Client: What is the target, and where does the binder sit?

Consultant: It is thiamine diphosphokinase from Bacillales, possibly just one domain. The site is an exposed strand edge and a largely hydrophobic helical surface beside it.

Client: The target sequence is: ATGGRLDHFMGAMQILEKPEYTKKQINIKIIDQQNEISYLSAKDYNIDRDLNYPYISSIPIAYPTVISLINFKYELKQASLQLGSTLTISNELIKPQGIVSIHSGSVLMIKSKD

The starting design, an 80-residue minibinder, is: GEDSRYSLEVKPKVVEAPGGDTYVEQTLRWRLGDEEPKESTFPVPPGSEPASEPELDDDVPDEIRELVKVLIRALARFLQ

Predicted complex (target, then binder):
């Protein structure tokens, strides 16, 4: 799927910040032919490398978001992501498993392919 | 190692109708804990609200039902 109203999509994703949803530990994935999109709240995630979707981006929804990326091509340690940052775009795992730690805030994790 | 109580996957797919028109079909797959996943597929007509809503089990909490409705509506608007 390609774009329509991206502002509607991003606005809808911010609804996931409401306490009634974050308290339920809901896992949400949106999967199309080129992308797998996951909502990640403030906790640690073990990420398996998936060669079908090798590129991994972490797009902050809440600002600031503090994130660590371990076993990624471009590792980060408690990096604060601000509006307009591209620090976490098109990363890759360099081992079969890596870690995404959201220390505060939230992200959309987008796994993609060319 | 996932301990989530609810899992929700949404898989949009562009489908070509016999007349050459296209529409978006959404497959909703959800699971409560370790239970078998449930799946519902419904069309998303162009330029309109979704024509149908997914059928979820009666024991799904109301807030999860509301989240699903909001997400489906937002994706329908994004994909058209």
């Amino acid at each position: 799927a390609t774009g329509g109203r991206l502002d509607h999509f991003m606005g809808a994703m911010q609804i996931l910040e409401k306490p009634e949803y974050t308290k339920k530990q809901i896992n949400i994935k949106i999967i199309d032919q080129q992308n797998e999109i996951s909502y990640l709240s403030a906790k640690d995630y073990n990420i398996d490398r998936d060669l079908n979707y090798p590129y991994i981006s972490s797009i902050p929804i809440a600002y600031p978001t503090v994130i660590s990326l371990i076993n990624f091509k471009y590792e980060l340690k408690q990096a604060s992501l601000q509006l307009g940052s591209t620090l976490t775009i098109s990363n890759e795992l360099i081992k079969p498993q890596g870690i995404v730690s959201i220390h505060s805030g939230s992200v959309l994790m987008i796994k993609s392919k060319d | 190692g996932e301990d989530s109580r609810y899992s929700l996957e949404v898989k949009p797919k562009v489908v070509e109708a016999p007349g050459g028109d296209t529409y978006v079909e959404q497959t909703l797959r959800w699971r409560l804990g370790d239970e078998e996943p449930k799946e519902s597929t419904f069309p998303v007509p162009p330029g309109s609200e979704p024509a149908s809503e997914p059928e979820l089990d009666d024991d799904v909490p109301d807030e999860i039902r509301e989240l699903v409705k909001v997400l489906i509506r937002a994706l329908a608007r994004f994909l058209q």

How do they meet?

Consultant: The binder's first strand pairs with the target's strand at Asn27, Lys29 and Ile31, while its first helix covers target residues including Phe9, Ile15, Leu16 and Tyr21. All structures and outcomes here are computed predictions, untested by experiment.

Client: The binder's helix residue Glu66 has no lasting contact with the target. Does E66D strengthen binding?

Consultant: Yes, predicted binding strengthens, and this candidate becomes the parent sequence. Asp66 grazes the target's Tyr21, and the binder's Glu63 trades its salt bridge with target Lys24 for a backbone hydrogen bond. The shorter acid may fit better here.

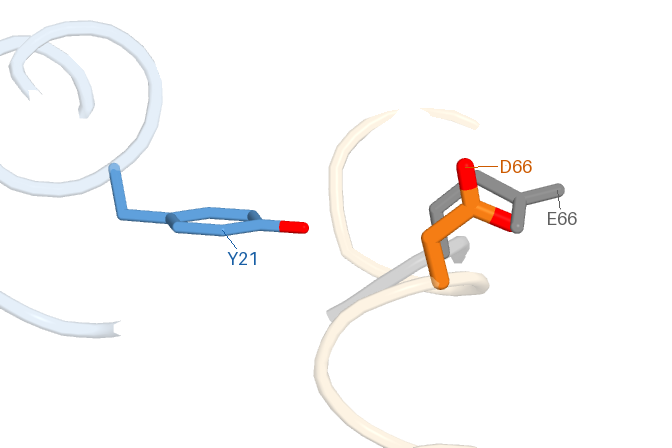
E66D beside target Tyr21, with the old side chain gray, the new one orange and target residues blue. Dashes in these pictures mark polar contacts in a single prediction; some don't hold up in repeat predictions, and the text doesn't count them.

Client: Binder Ser4 brushes the target's Gln25 and Asn27, Leu8 pairs with the target strand and rests on Ile28, and Phe78 covers target Arg5, Leu6 and Phe9. Up, down or flat for S4T+L8W+F78D?

Consultant: Sharply down, with no reliable bound structure predicted. Tryptophan may crowd the strand, or aspartate may suit the hydrophobic patch poorly, but the mutations cannot be blamed individually.

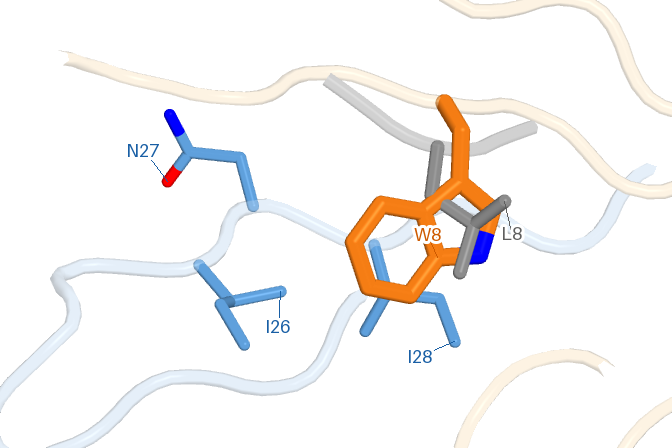
L8W with target Ile26, Asn27 and Ile28.

Client: The binder's Val70, in the helix, sits against target Ala12 and Ile15. What happens with V70S?

Consultant: Predicted binding stays level, so the parent sequence stands. Ser70 only skims Ile15, but binder Leu71 and Ala74 pick up Ala12, perhaps offsetting this and other lost contacts.

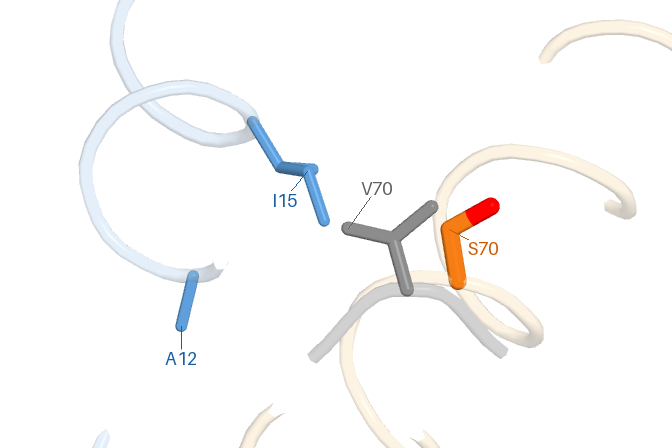
V70S with target Ala12 and Ile15.

Client: Further along the helix, Leu75 nestles against the target's Phe9 and Ile30. Does L75F tighten the hold?

Consultant: No, modelled binding gets weaker. Phe75 keeps both partners, but binder Ile64 loses target Ile26 and binder Phe78 loses Leu6. The larger ring may nudge the helix out of place.

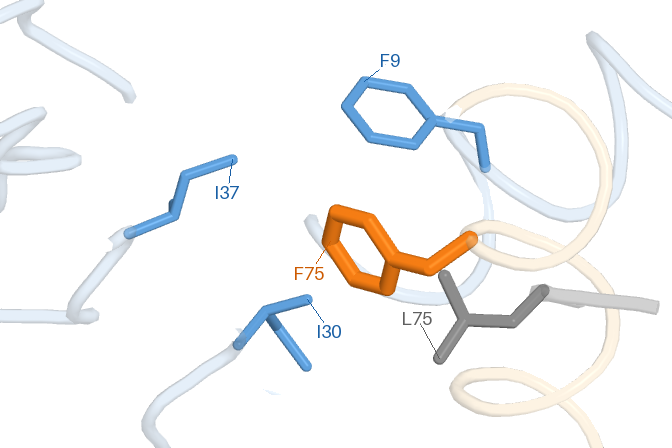
L75F with target Phe9, Ile30 and Ile37.

Client: Ser7, on the binder's strand, lightly touches target Asn27. Which way does S7Q move binding?

Consultant: The prediction is flat, and the mutation is not kept. Gln7 hydrogen-bonds to Asn27, but contacts along the helix come and go, and the new bond brings no net benefit.

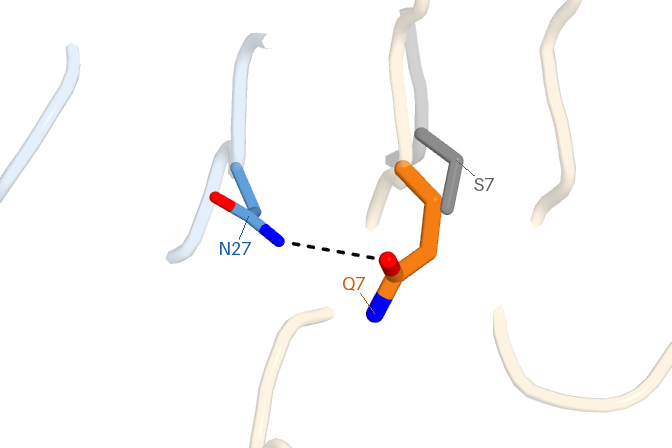
S7Q with target Asn27.

Client: What happens with F78I, replacing the binder ring that covers target Arg5, Leu6 and Phe9?

Consultant: Binding is expected to stay level, and Phe78 stays. Ile78 retains Arg5 and Phe9 while losing Leu6, suggesting that a smaller hydrophobic side chain is enough.

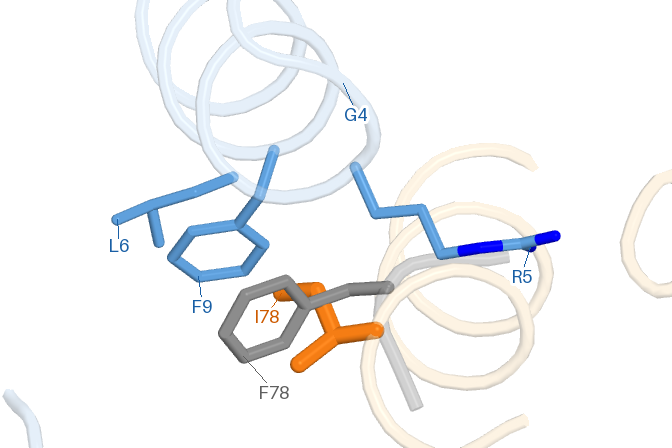
F78I with target Gly4, Arg5, Leu6 and Phe9.

Client: The binder's strand residue Glu9 lies against target Ile31. Does E9Y strengthen binding?

Consultant: No, predicted binding is far weaker, and the model cannot place the binder with confidence. The bulky ring may disturb strand pairing, though no contacts are available to confirm that.

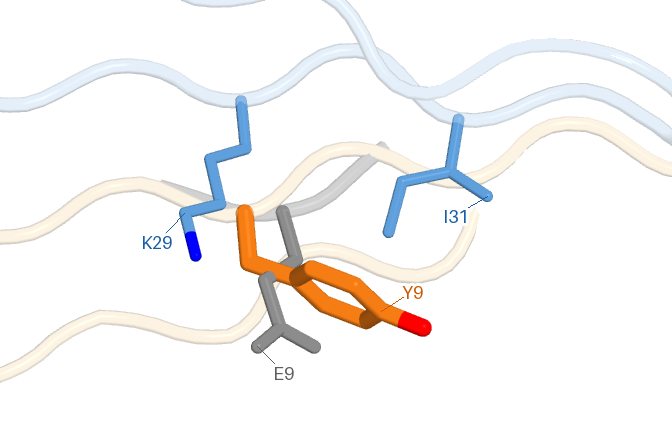
E9Y with target Lys29 and Ile31.

Client: Next door, Val10 forms backbone hydrogen bonds with the target's Lys29 and Ile31. Up, down or flat for V10I?

Consultant: Up in the prediction, making this the parent sequence. Ile10 keeps the same bonds, while binder Glu63 loses its backbone bond to target Lys24. The contacts don't explain the gain, though isoleucine suits strands and may fill slightly more space.

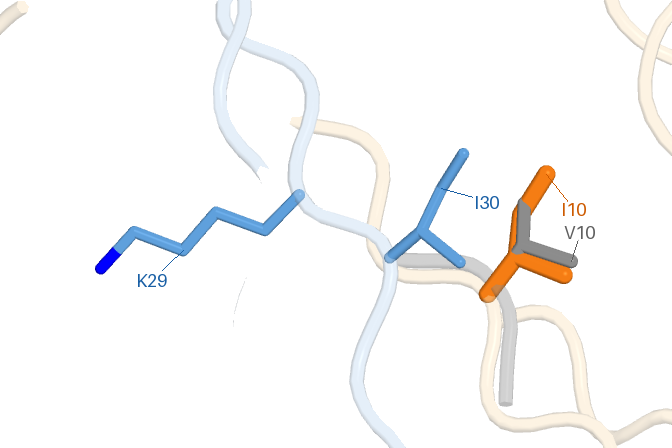
V10I with target Lys29 and Ile30.

Client: Back at binder Glu9, which leans on target Ile31, what does E9V do?

Consultant: Computed binding stays level, so Glu9 remains. Val9 also meets Ile31, and binder Leu67 gains target Ile26. The charge seems dispensable, which points to size or shape as tyrosine's problem.

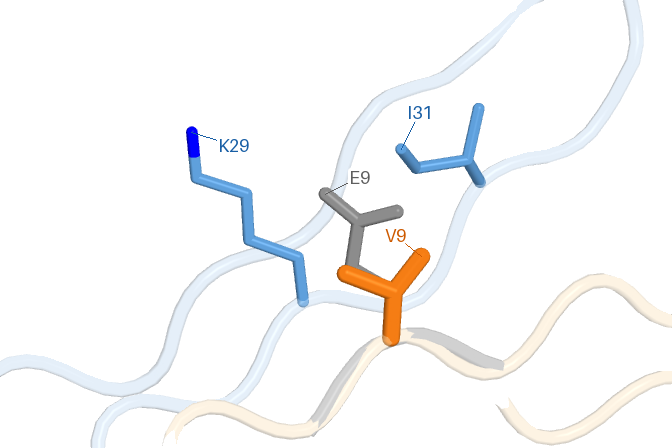
E9V with target Lys29 and Ile31.

Client: Ile64, in the binder's helix, makes only glancing contact with target Lys24 and Ile26. Does I64Q improve the grip?

Consultant: No, predicted binding falls steeply, and no dependable complex emerges. Despite its light contacts, this position may need a hydrophobic side chain, possibly to support the binder's own fold too.

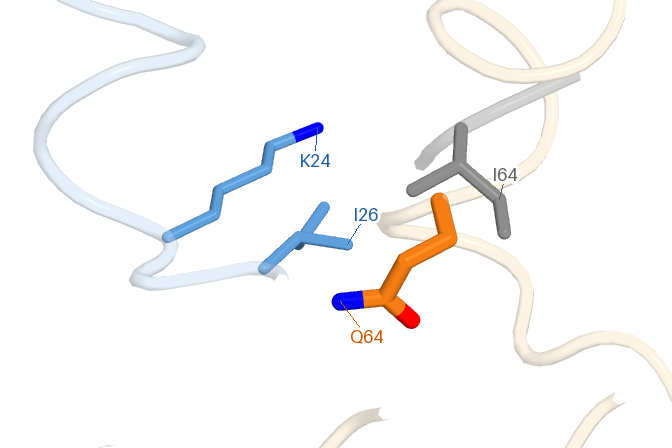
I64Q with target Lys24 and Ile26.

Client: The binder's Asp66 grazes target Tyr21. Which direction for D66Q?

Consultant: Down, by prediction. Gln66 loses that touch, although binder Glu63 gains a backbone hydrogen bond to Tyr21 and a salt bridge with target Lys24. Both glutamate and glutamine trail aspartate, so short length may matter here.

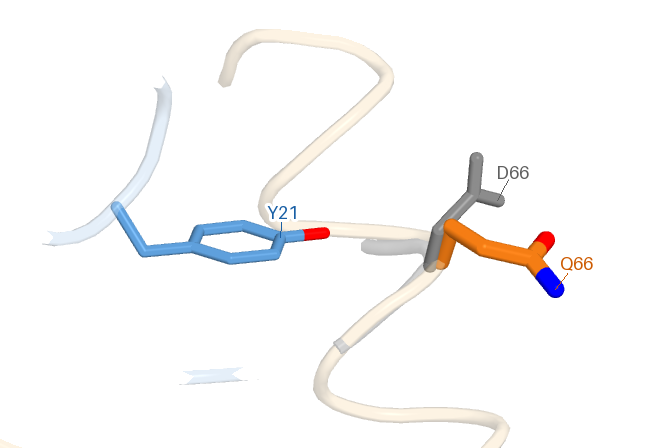
D66Q with target Tyr21.

Client: Binder Ser7 still just brushes target Asn27. What happens with S7D?

Consultant: Modelled binding improves, and the parent sequence takes on Asp7. It hydrogen-bonds to Asn27, binder Leu67 gains target Ile26, and binder Arg5 swaps backbone bonding with target Gln25 for packing. Glutamine also bonded to Asn27 without benefit, so the negative charge may be what helps.

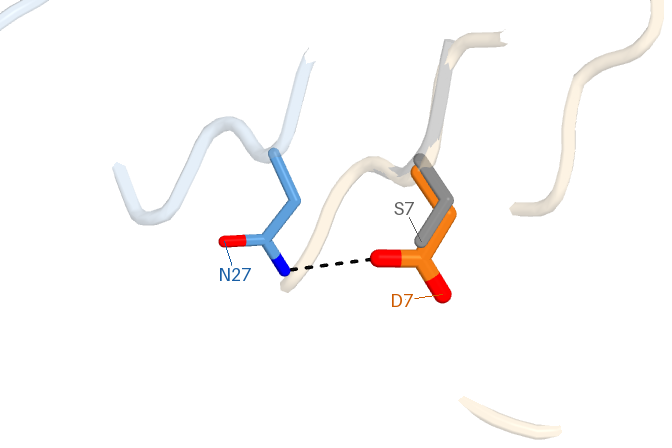
S7D with target Asn27.

Client: Asp3, in the binder's opening loop, has no persistent partner on the target. Does D3N strengthen binding?

Consultant: No, predicted binding stays roughly where it was, and Asp3 is retained. Asn3 only skims target Gln25, probably too peripheral a touch to matter.

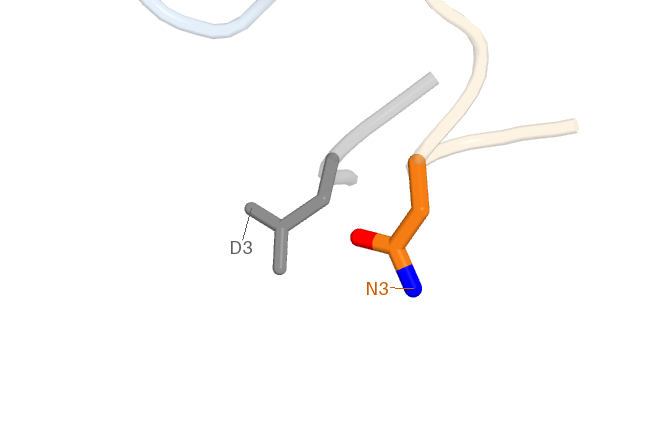
D3N, with no target residue close enough to be drawn.

Client: Binder Lys11 rests on target Ile31, Ile64 grazes Ile26, and Leu71 lightly meets Ala12, Met13 and Ile28. Up, down or flat for K11F+I64L+L71I?

Consultant: Up, according to the model, and all three enter the parent sequence. Phe11 lies on Ile31, Leu64 settles against Ile26, and Ile71 against Met13. Snugger hydrophobic packing is the likely reason, but no single mutation can take the credit.

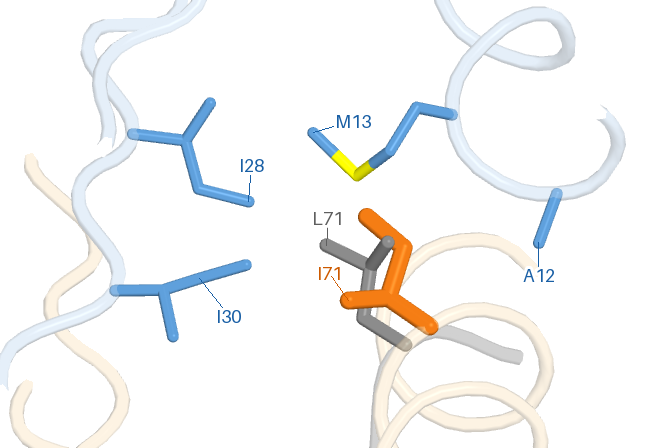
L71I with target Ala12, Met13, Ile28 and Ile30.

Client: The binder's Ser4 brushes target Gln25, its Arg5 lies against that same residue, and its Asp7 bonds to Asn27. What happens with S4P+R5M+D7E?

Consultant: Expected binding stays level, leaving the parent sequence unchanged. Each replacement keeps its predecessor's contact, while binder Leu67 exchanges target Ile26 for a backbone bond to Tyr21. Glu7 preserves the charge, consistent with an acid being useful there.

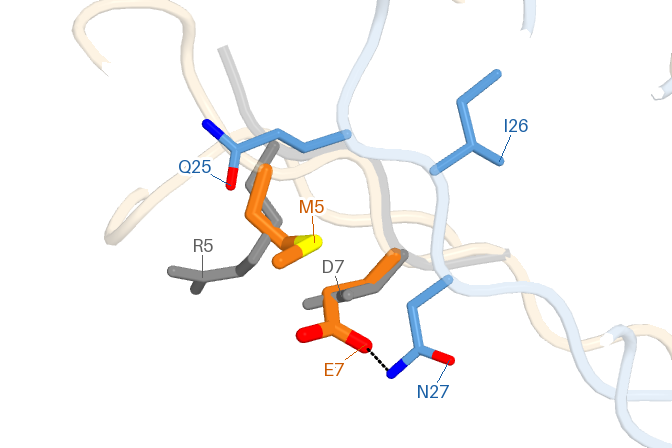
R5M and D7E with target Gln25, Ile26 and Asn27.

Client: In the binder's helix, Glu63 touches target Lys24, Leu64 touches Ile26, and Leu75 meets Phe9 and Ile30. Does E63L+L64A+L75V strengthen the hold?

Consultant: No, predicted binding gets weaker. Leu63 still meets Lys24, but Ala64 falls short of the target and Val75 keeps only Ile30. The smaller side chains plausibly leave gaps, though their effects cannot be separated.

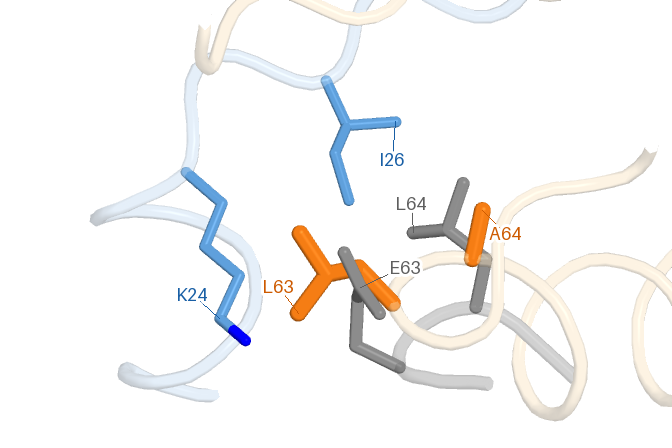
E63L and L64A with target Lys24 and Ile26.

Client: Binder Leu67 spans target Leu16, Tyr21 and Ile26, with Leu64 also on Ile26 and Leu75 on Phe9 and Ile30. Which way for L64M+L67A+L75R?

Consultant: Far down in the prediction. The binder shifts, Met64 and Arg75 make no lasting contact, Ala67 keeps only Tyr21, and binder Asp7 loses its bond to target Asn27. Thinning the hydrophobic face while adding a charge to it probably unseats the helix.

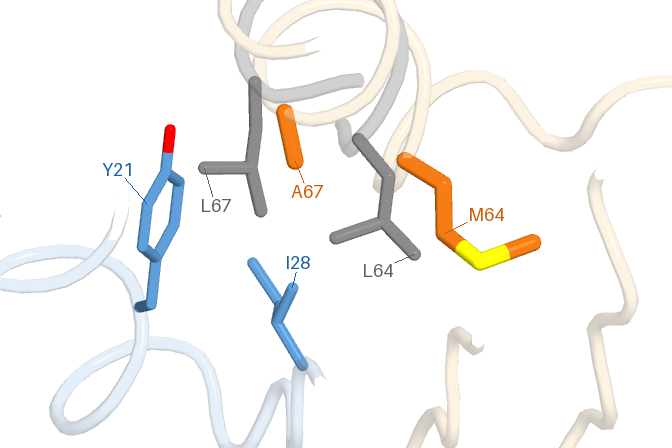
L67A and L64M with target Tyr21 and Ile28, the old binder overlaid on the new pose.

Client: Which design is best overall?

Consultant: The one carrying S7D+V10I+K11F+I64L+E66D+L71I. It is predicted to bind far better than the start, with a confidently modelled interface.

Its sequence is: GEDSRYDLEIFPKVVEAPGGDTYVEQTLRWRLGDEEPKESTFPVPPGSEPASEPELDDDVPDELRDLVKVIIRALARFLQ

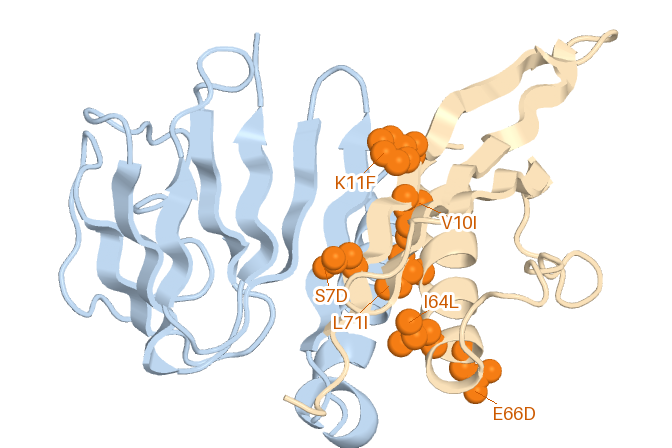
The whole final complex, with the target pale blue, the binder pale orange and side chains that differ from the start as orange spheres.

Client: What does this target want from a binder?

Consultant: The predictions favor a strand whose positions 6, 8 and 10 pair with the target backbone from Gln25 to Ile31, with isoleucine at 10 and an acid at 7 facing Asn27. Binder position 9 accepts glutamate or valine, and phenylalanine at 11 belongs to a favorable combination.

On the helix, they favor leucines at 64, 67 and 75 and isoleucine at 71, covering the target's Ile26, Leu16, Tyr21, Phe9, Ile30 and Met13. Binder position 66 prefers aspartate, 78 takes phenylalanine or isoleucine, and 3 and 70 tolerate change. The models argue against tyrosine at 9, phenylalanine at 75, glutamine at 64 or 66, and combinations that shrink or add charge to the helix's hydrophobic face.